Interviewer: How does a nanobody grip a helical surface where glutamates crowd around a few hydrophobic side chains? That is the problem posed by Aste57867_16043, a protein from Aphanomyces.

The target sequence: MLYREAAALVEDAAAYESRGEYERAAETFILAASGLESATDSEPDPKIQQLLRIKAREVESWGVNLYAWLEQGQPGTVPVRRAGSVLVVAETH

The starting nanobody, numbered sequentially rather than by an antibody scheme: QVQLVESGGGLVQAEGSLRLSCLVSGDVDGLLIMGWYRQAPGKQREFVARIAALGTTGYADSVRGRFTISKDNSKKTLYLQMGSLQPEDTAVYYCRLGFSNSYWGQGTQVTVSS

The predicted pose of the binder on its target:
């Protein structure tokens, strides 16, 4: 999967989440994480590869946290995603 | 087209161990999220463990620290290592692939005697 396609899936998942479509959001975050991991295949810079892998695992944890919350019967409020990771864009590639 | 086949169940003494396997066959686009569920007689099916595409795991509180979920993508196989088994773990164990559009196995019986 190309980086831009995976980044679009992250945005789609966030939109599902904001609309309360939590199962779809969780699935889409997990798909996006797999896409970010595979985007390393076309990335020649090892520093950017490492940032992509770090982001991929963060995005996967967002999907898993939503799924865990749904499986517990939605206790309290929806899990807050940890902000602060920036998707690295290698636009020159 | 997609089939999940569980194996490895059986009769075991309390404090014993078992390893369950789930073989995935058919045309599936990756193993994005998989899990184990169990159903005891007269109870609803309950979540046991899950593993996501990149290896992130989650467990039910009742099994945390005793059970370990893992997968082997090359063999298309999901595993559940069950340790320190108790009679309350007696159930039919099912594997699941997917989420909102998911596939289920037929189950494997685990019986823990005191």
């Amino acid at each position: 999967m190309l980086y831009r396609e995976a980044a679009a899936l992250v945005e789609d998942a966030a939109a599902y989440e904001s609309r309360g479509e939590y199962e779809r959001a969780a699935e889409t975050f997990i798909l996006a994480a797999s896409g970010l991991e595979s985007a390393t295949d076309s990335e020649p810079d090892p520093k950017i590869q490492q940032l992509l892998r770090i982001k991929a695992r963060e995005v996967e944890s967002w999907g898993v946290n939503l799924y865990a919350w749904l499986e517990q019967g939605q206790p309290g409020t929806v899990p807050v995603r940890r902000a602060g990771s920036v998707l690295v864009v290698a636009e020159t590639h | 087209q997609v089939q999940l086949v569980e194996s490895g169940g059986g009769l075991v003494q309390a404090e014993g161990s078992l390893r369950l396997s789930c073989l995935v066959s058919g045309d599936v686009d990756g193993l994005l999220i998989m899990g184990w569920y169990r159903q005891a007689p007269g109870k609803q099916r309950e979540f046991v463990a899950r593993i996501a595409a990149l290896g992130t795991t989650g467990y039910a509180d009742s099994v945390r620290g005793r059970f370990t979920i893992s997968k082997d993508n090359s063999k298309k196989t999901l595993y559940l290592q069950m340790g320190s088994l108790q009679p309350e773990d007696t159930a039919v164990y099912y594997c699941r692939l997917g989420f909102s559009n998911s596939y289920w196995g037929q189950g494997t019986q685990v019986t823990v005697s005191s």

Designer: Every structure and outcome here is computed, not measured. Initially, the binder's CDR2 loop hydrogen-bonds to target Glu60, with Leu54 lying against target Ala33, Glu37, Ala56 and Glu60. Binder Ile33, Arg50 and Phe99 meet target Tyr67, and binder Ser100 hydrogen-bonds to target Glu27. Each candidate is compared with the template, the best design so far.

Interviewer: Substitutions are always in the binder. Do Ile33 to Val, Ala52 to Gln, Phe99 to Trp and Ser100 to Tyr strengthen its hold?

Designer: No, predicted binding gets weaker. The binder shifts, and although Gln52 gains hydrogen bonds to target Glu60 and Ser61, Val33 loses target Tyr67 and Tyr100 gives up the bonds to Glu27.

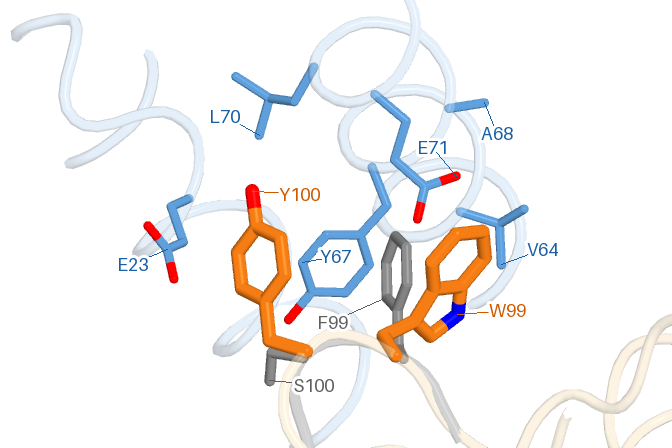
Phe99 to Trp and Ser100 to Tyr near target Glu23 and Tyr67, old binder overlaid on the new pose, with old side chains gray, new ones orange and target residues blue. Here and below, any dashes link polar atoms that lie close in one sampled model; the discussion ignores those that don't recur across predictions.

Interviewer: Say what Leu32 to Tyr, Leu54 to Phe, Thr56 to Ala and Ser100 to His do to the interaction.

Designer: They loosen it greatly in the prediction, leaving no reliable placement. Removing the hydroxyls that bond to target Glu60 and Glu27 may contribute.

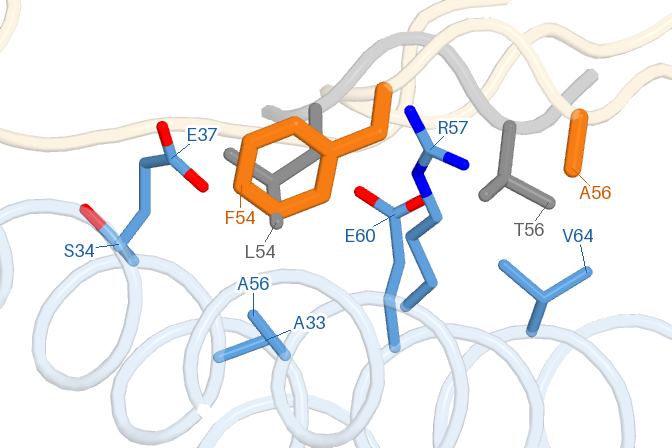
Leu54 to Phe and Thr56 to Ala near target Ala33, Glu60 and Val64.

Interviewer: Do Arg50 to Asp and Phe99 to Tyr strengthen binding?

Designer: No, predicted binding gets far weaker, and the binder's position becomes uncertain. Arg50 lies against target Tyr67 and Ala68, and a negative charge there could repel nearby glutamates.

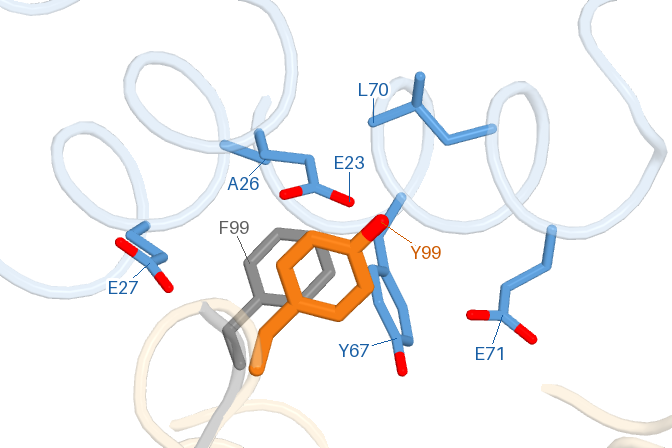
Phe99 to Tyr near target Glu23 and Tyr67, overlaid on the template's pose.

Interviewer: Can you tell me whether Leu32 to Val, Ile33 to Ser, Ala53 to Arg and Ser100 to Asn improve affinity?

Designer: No, predicted affinity drops sharply, with no trustworthy arrangement. Serine may cover target Tyr67 poorly, but this candidate cannot separate the causes.

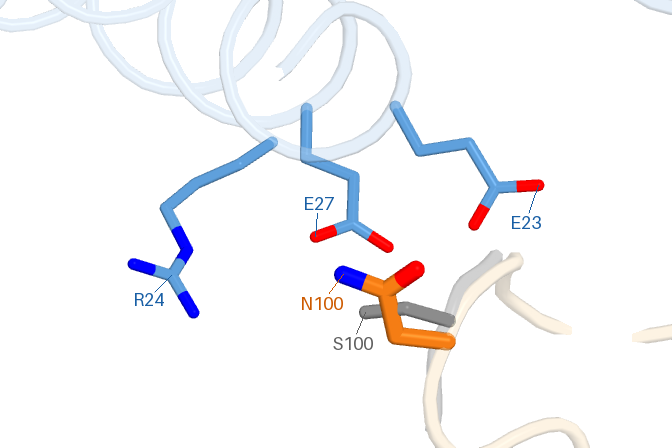
Ser100 to Asn near target Glu27, overlaid on the template's pose.

Interviewer: What's Thr56 to Gly likely to do to binding?

Designer: Likely diminish it. The backbone bond to target Glu60 survives, but the side-chain hydrogen bond and the packing against Glu60 and Val64 vanish. Threonine's hydroxyl and methyl seem to suit this half-polar spot.

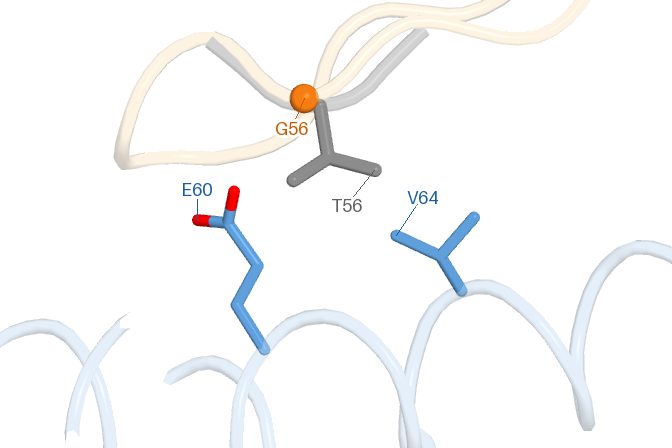
Thr56 to Gly near target Glu60 and Val64.

Interviewer: Does Phe99 to Tyr alone strengthen the hold?

Designer: No, predicted binding stays roughly where it was, so the template stands. The ring keeps target Glu23 and Tyr67 and adds Leu70 and Glu71. That points to Asp50 as the trouble in the earlier pair.

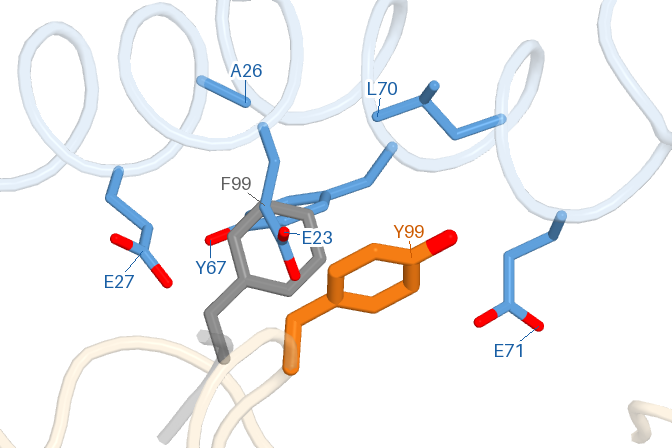
Phe99 to Tyr near target Glu23, Tyr67, Leu70 and Glu71.

Interviewer: Say what Gly55 to Asn and Phe99 to Ile do to the interaction.

Designer: They tighten it in the prediction, and this becomes the template. Ile99 settles against target Glu27 and binder Ile33 gains target Ile30, while Asn55 only grazes Glu60. The hydrophobic side chains may fit better, though neither substitution can claim the credit.

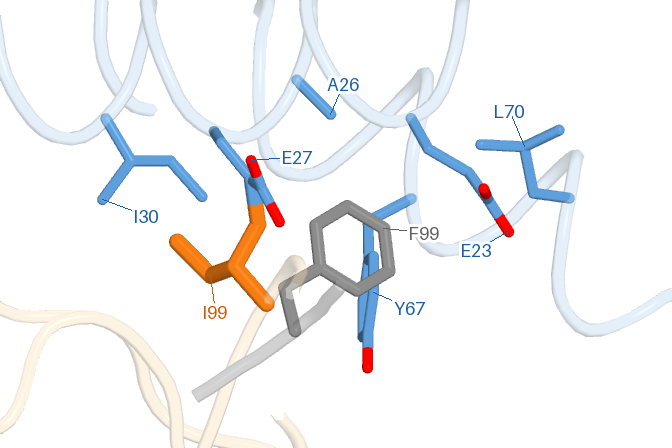
Phe99 to Ile near target Glu27, Ile30 and Tyr67.

Interviewer: Do Ala53 to Phe and Leu54 to Asn strengthen binding?

Designer: No, predicted binding gets much weaker, without a dependable docking position. Both backbones hydrogen-bond to target Glu60 in the template; added bulk and a polar replacement for leucine might unsettle that loop.

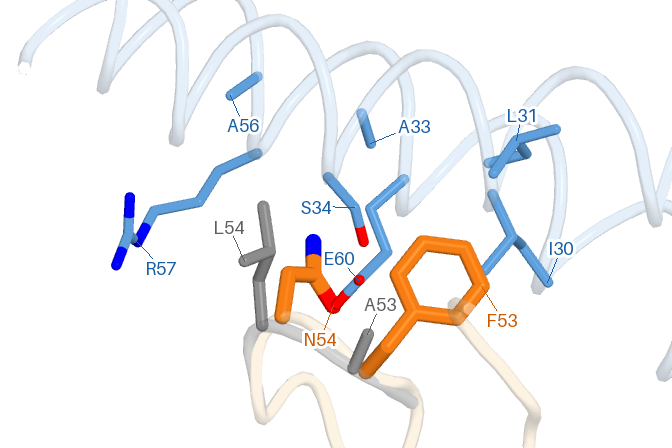
Leu54 to Asn and Ala53 to Phe near target Ala33 and Glu60, overlaid on the template's pose.

Interviewer: Would Ile33 to Leu improve affinity?

Designer: Yes, predicted affinity improves, and Leu33 joins the template. It keeps target Tyr67 but loses Ile30. Binder Tyr37 gains packing against target Glu71, while Ser100 loses its backbone bond to Glu27. That mixed exchange doesn't clearly explain the gain.

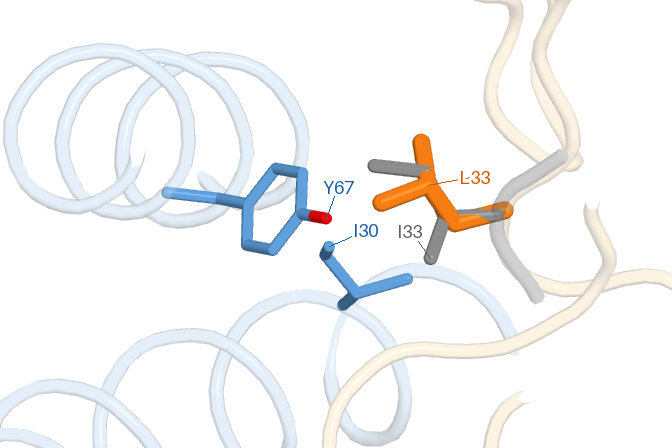
Ile33 to Leu near target Ile30 and Tyr67.

Interviewer: What's Ile99 to Met likely to do?

Designer: Likely nothing, so Ile99 stays. Methionine keeps the template's contacts with target Glu27 and Tyr67 and reaches Ile30, perhaps offsetting that gain with the cost of ordering a flexible chain.

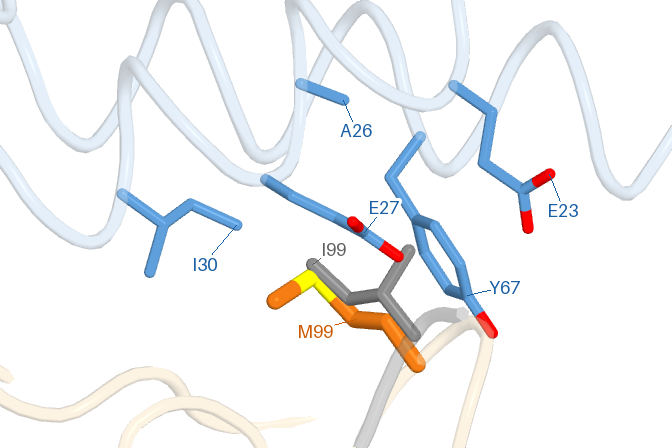
Ile99 to Met near target Glu27, Ile30 and Tyr67.

Interviewer: Do Leu32 to Trp and Ser100 to Phe strengthen the hold?

Designer: No, predicted binding gets weaker. Trp32 keeps target Leu31 and hydrogen-bonds to Glu27, while Phe100 lies across Glu23, Arg24 and Glu27. Despite the added contacts, a ring may be a poor substitute for serine's hydroxyl among these charges.

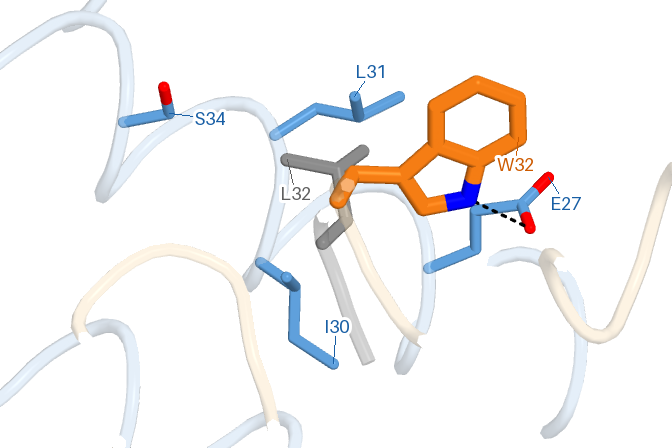
Leu32 to Trp near target Glu27 and Leu31.

Interviewer: Say what Leu32 to Arg, Leu33 to Tyr, Ala53 to Pro and Leu54 to Gly do.

Designer: They loosen the predicted interaction severely. The binder moves, and Tyr33 bonds to target Glu71, but Arg32 and Gly54 find no lasting partner. Pro53, lacking a backbone NH, cannot donate to target Glu60.

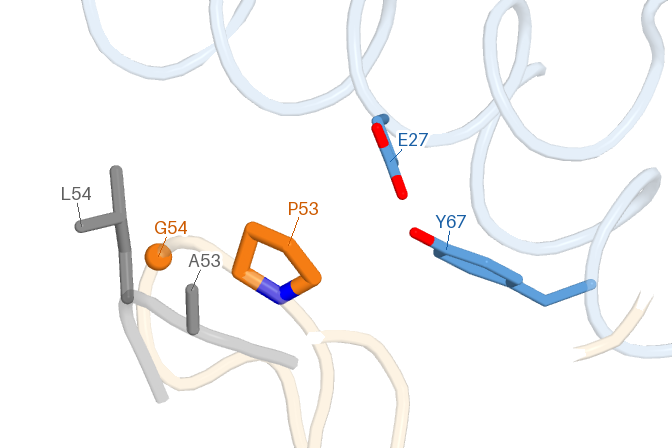
Leu54 to Gly and Ala53 to Pro with target Glu27 and Tyr67, old binder overlaid on the new pose.

Interviewer: Does Leu54 to Ser strengthen binding?

Designer: No, predicted binding gets far weaker. Serine adds a hydrogen bond to target Glu60 and touches Arg57, but abandons Ala33, Glu37 and Ala56. Binder Thr56 also loses Glu60, suggesting that leucine's fit positions the whole loop.

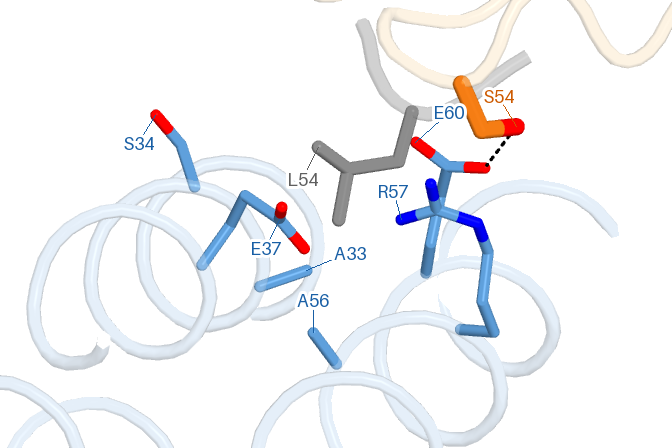
Leu54 to Ser near target Ala33, Glu37, Ala56, Arg57 and Glu60.

Interviewer: Tell me whether Arg96 to Trp and Ser100 to Asn improve affinity.

Designer: No, predicted affinity drops. In the template, Arg96 forms a salt bridge with target Glu71 and a hydrogen bond to Tyr67; uncharged tryptophan merely brushes Tyr67. Asn100 also loses the bond to target Glu27.

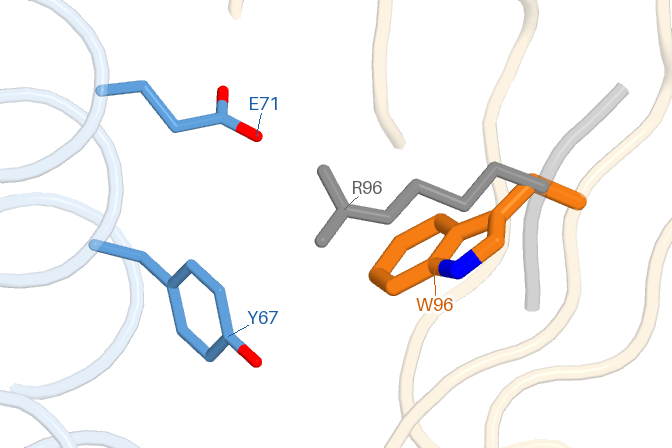
Arg96 to Trp near target Tyr67 and Glu71.

Interviewer: What are Arg50 to Lys, Leu54 to Ala, Thr56 to Asn and Ser100 to Arg likely to do?

Designer: Likely diminish binding greatly. Lys50 preserves a salt bridge to target Glu71, Asn56 keeps Glu60, and Arg100 pairs with Glu27, though close to the target's positive Arg24. Ala54 loses leucine's packing, a plausible cause given the serine result.

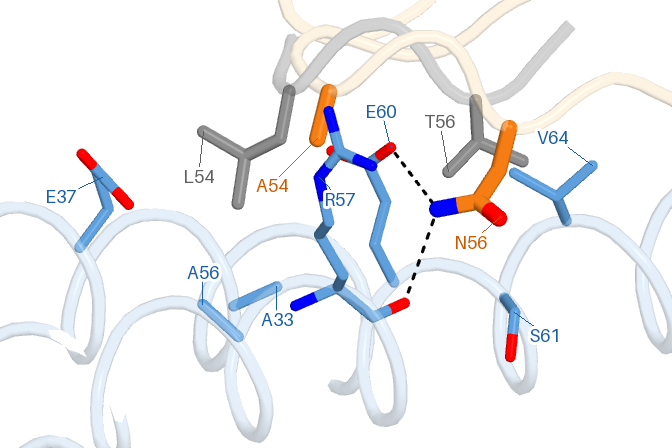
Thr56 to Asn and Leu54 to Ala near target Ala33, Arg57 and Glu60.

Interviewer: Do Leu32 to Phe, Arg50 to Phe, Ala52 to Pro and Arg96 to Gly strengthen the hold?

Designer: No, predicted binding gets far weaker, and no convincing complex emerges. Losing the arginines that pair with target Glu71 could contribute, as could proline stiffening the loop beside Glu60.

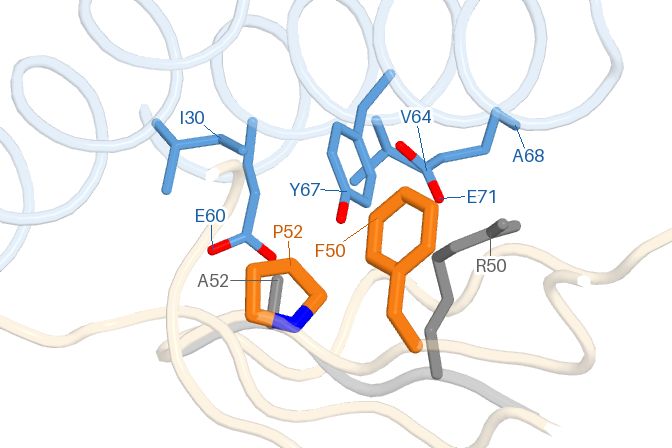
Arg50 to Phe and Ala52 to Pro near target Glu60, Tyr67 and Glu71, with Ala68.

Interviewer: Say what Ile99 to Leu does to the interaction.

Designer: It loosens it greatly in the prediction. Leucine keeps target Glu27 and Tyr67 and adds Glu23, so the contacts don't explain the loss. Nor can isoleucine's branching alone, since unbranched methionine is tolerated.

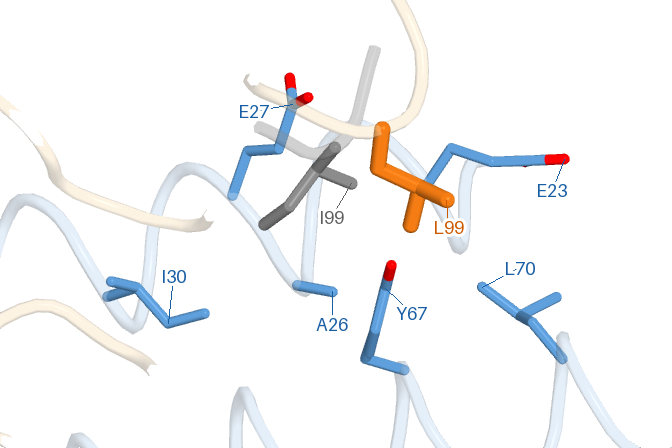
Ile99 to Leu near target Glu23, Glu27 and Tyr67.

Interviewer: Do Asp29 to Ser, Met34 to Ala, Ala53 to Asp and Asn101 to Lys strengthen binding?

Designer: Yes, they strengthen predicted binding and enter the template. Asp53 hydrogen-bonds to target Ser34 and keeps its backbone bond to Glu60, despite their like charges. Binder Ser100 regains its backbone bond to Glu27. The other substituted residues make no persistent target contact, so credit stays with the group.

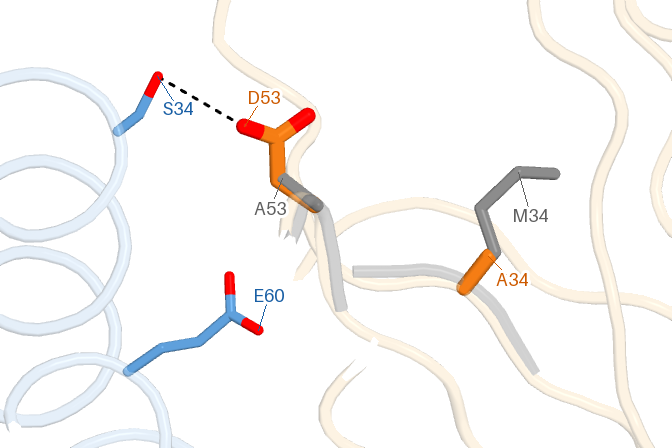
Ala53 to Asp and Met34 to Ala, with target Ser34 and Glu60.

Interviewer: Which design is best overall?

Designer: That one, with a confidently modelled interface and far better predicted binding than the start. It carries Ser29, Leu33, Ala34, Asp53, Asn55, Ile99 and Lys101.

Its sequence: QVQLVESGGGLVQAEGSLRLSCLVSGDVSGLLLAGWYRQAPGKQREFVARIADLNTTGYADSVRGRFTISKDNSKKTLYLQMGSLQPEDTAVYYCRLGISKSYWGQGTQVTVSS

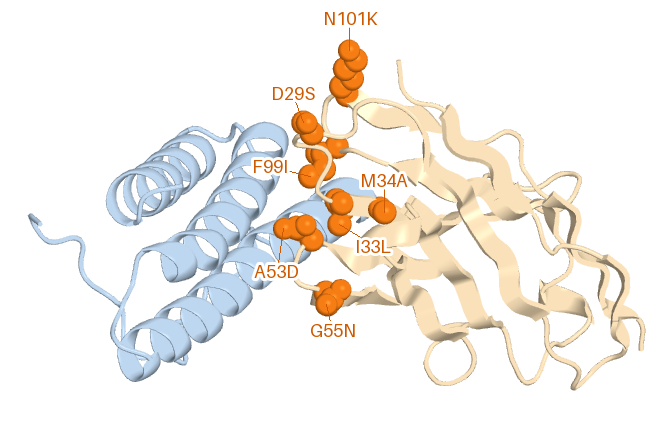
The final complex, target pale blue and binder pale orange, with side chains that differ from the start as orange spheres.

Interviewer: So what does this target want from a binder?

Designer: The predictions favor a CDR2 backbone that hydrogen-bonds to target Glu60, supported by hydrophobic Leu54 against target Ala33 and Ala56, and by Thr56 between Glu60 and Val64. Around target Tyr67 they favor binder Leu33, with isoleucine or methionine at 99. Target Glu71 suits the binder's positive Arg50 and Arg96 alongside Tyr37, and target Glu27 suits a small hydroxyl at 100, though these preferences rest on combined substitutions.

They disfavor shrinking binder positions 54 or 56, leucine at 99, and probably a negative charge at 50. Extra contacts alone are an unreliable guide, since several candidates gain them and still lose predicted affinity.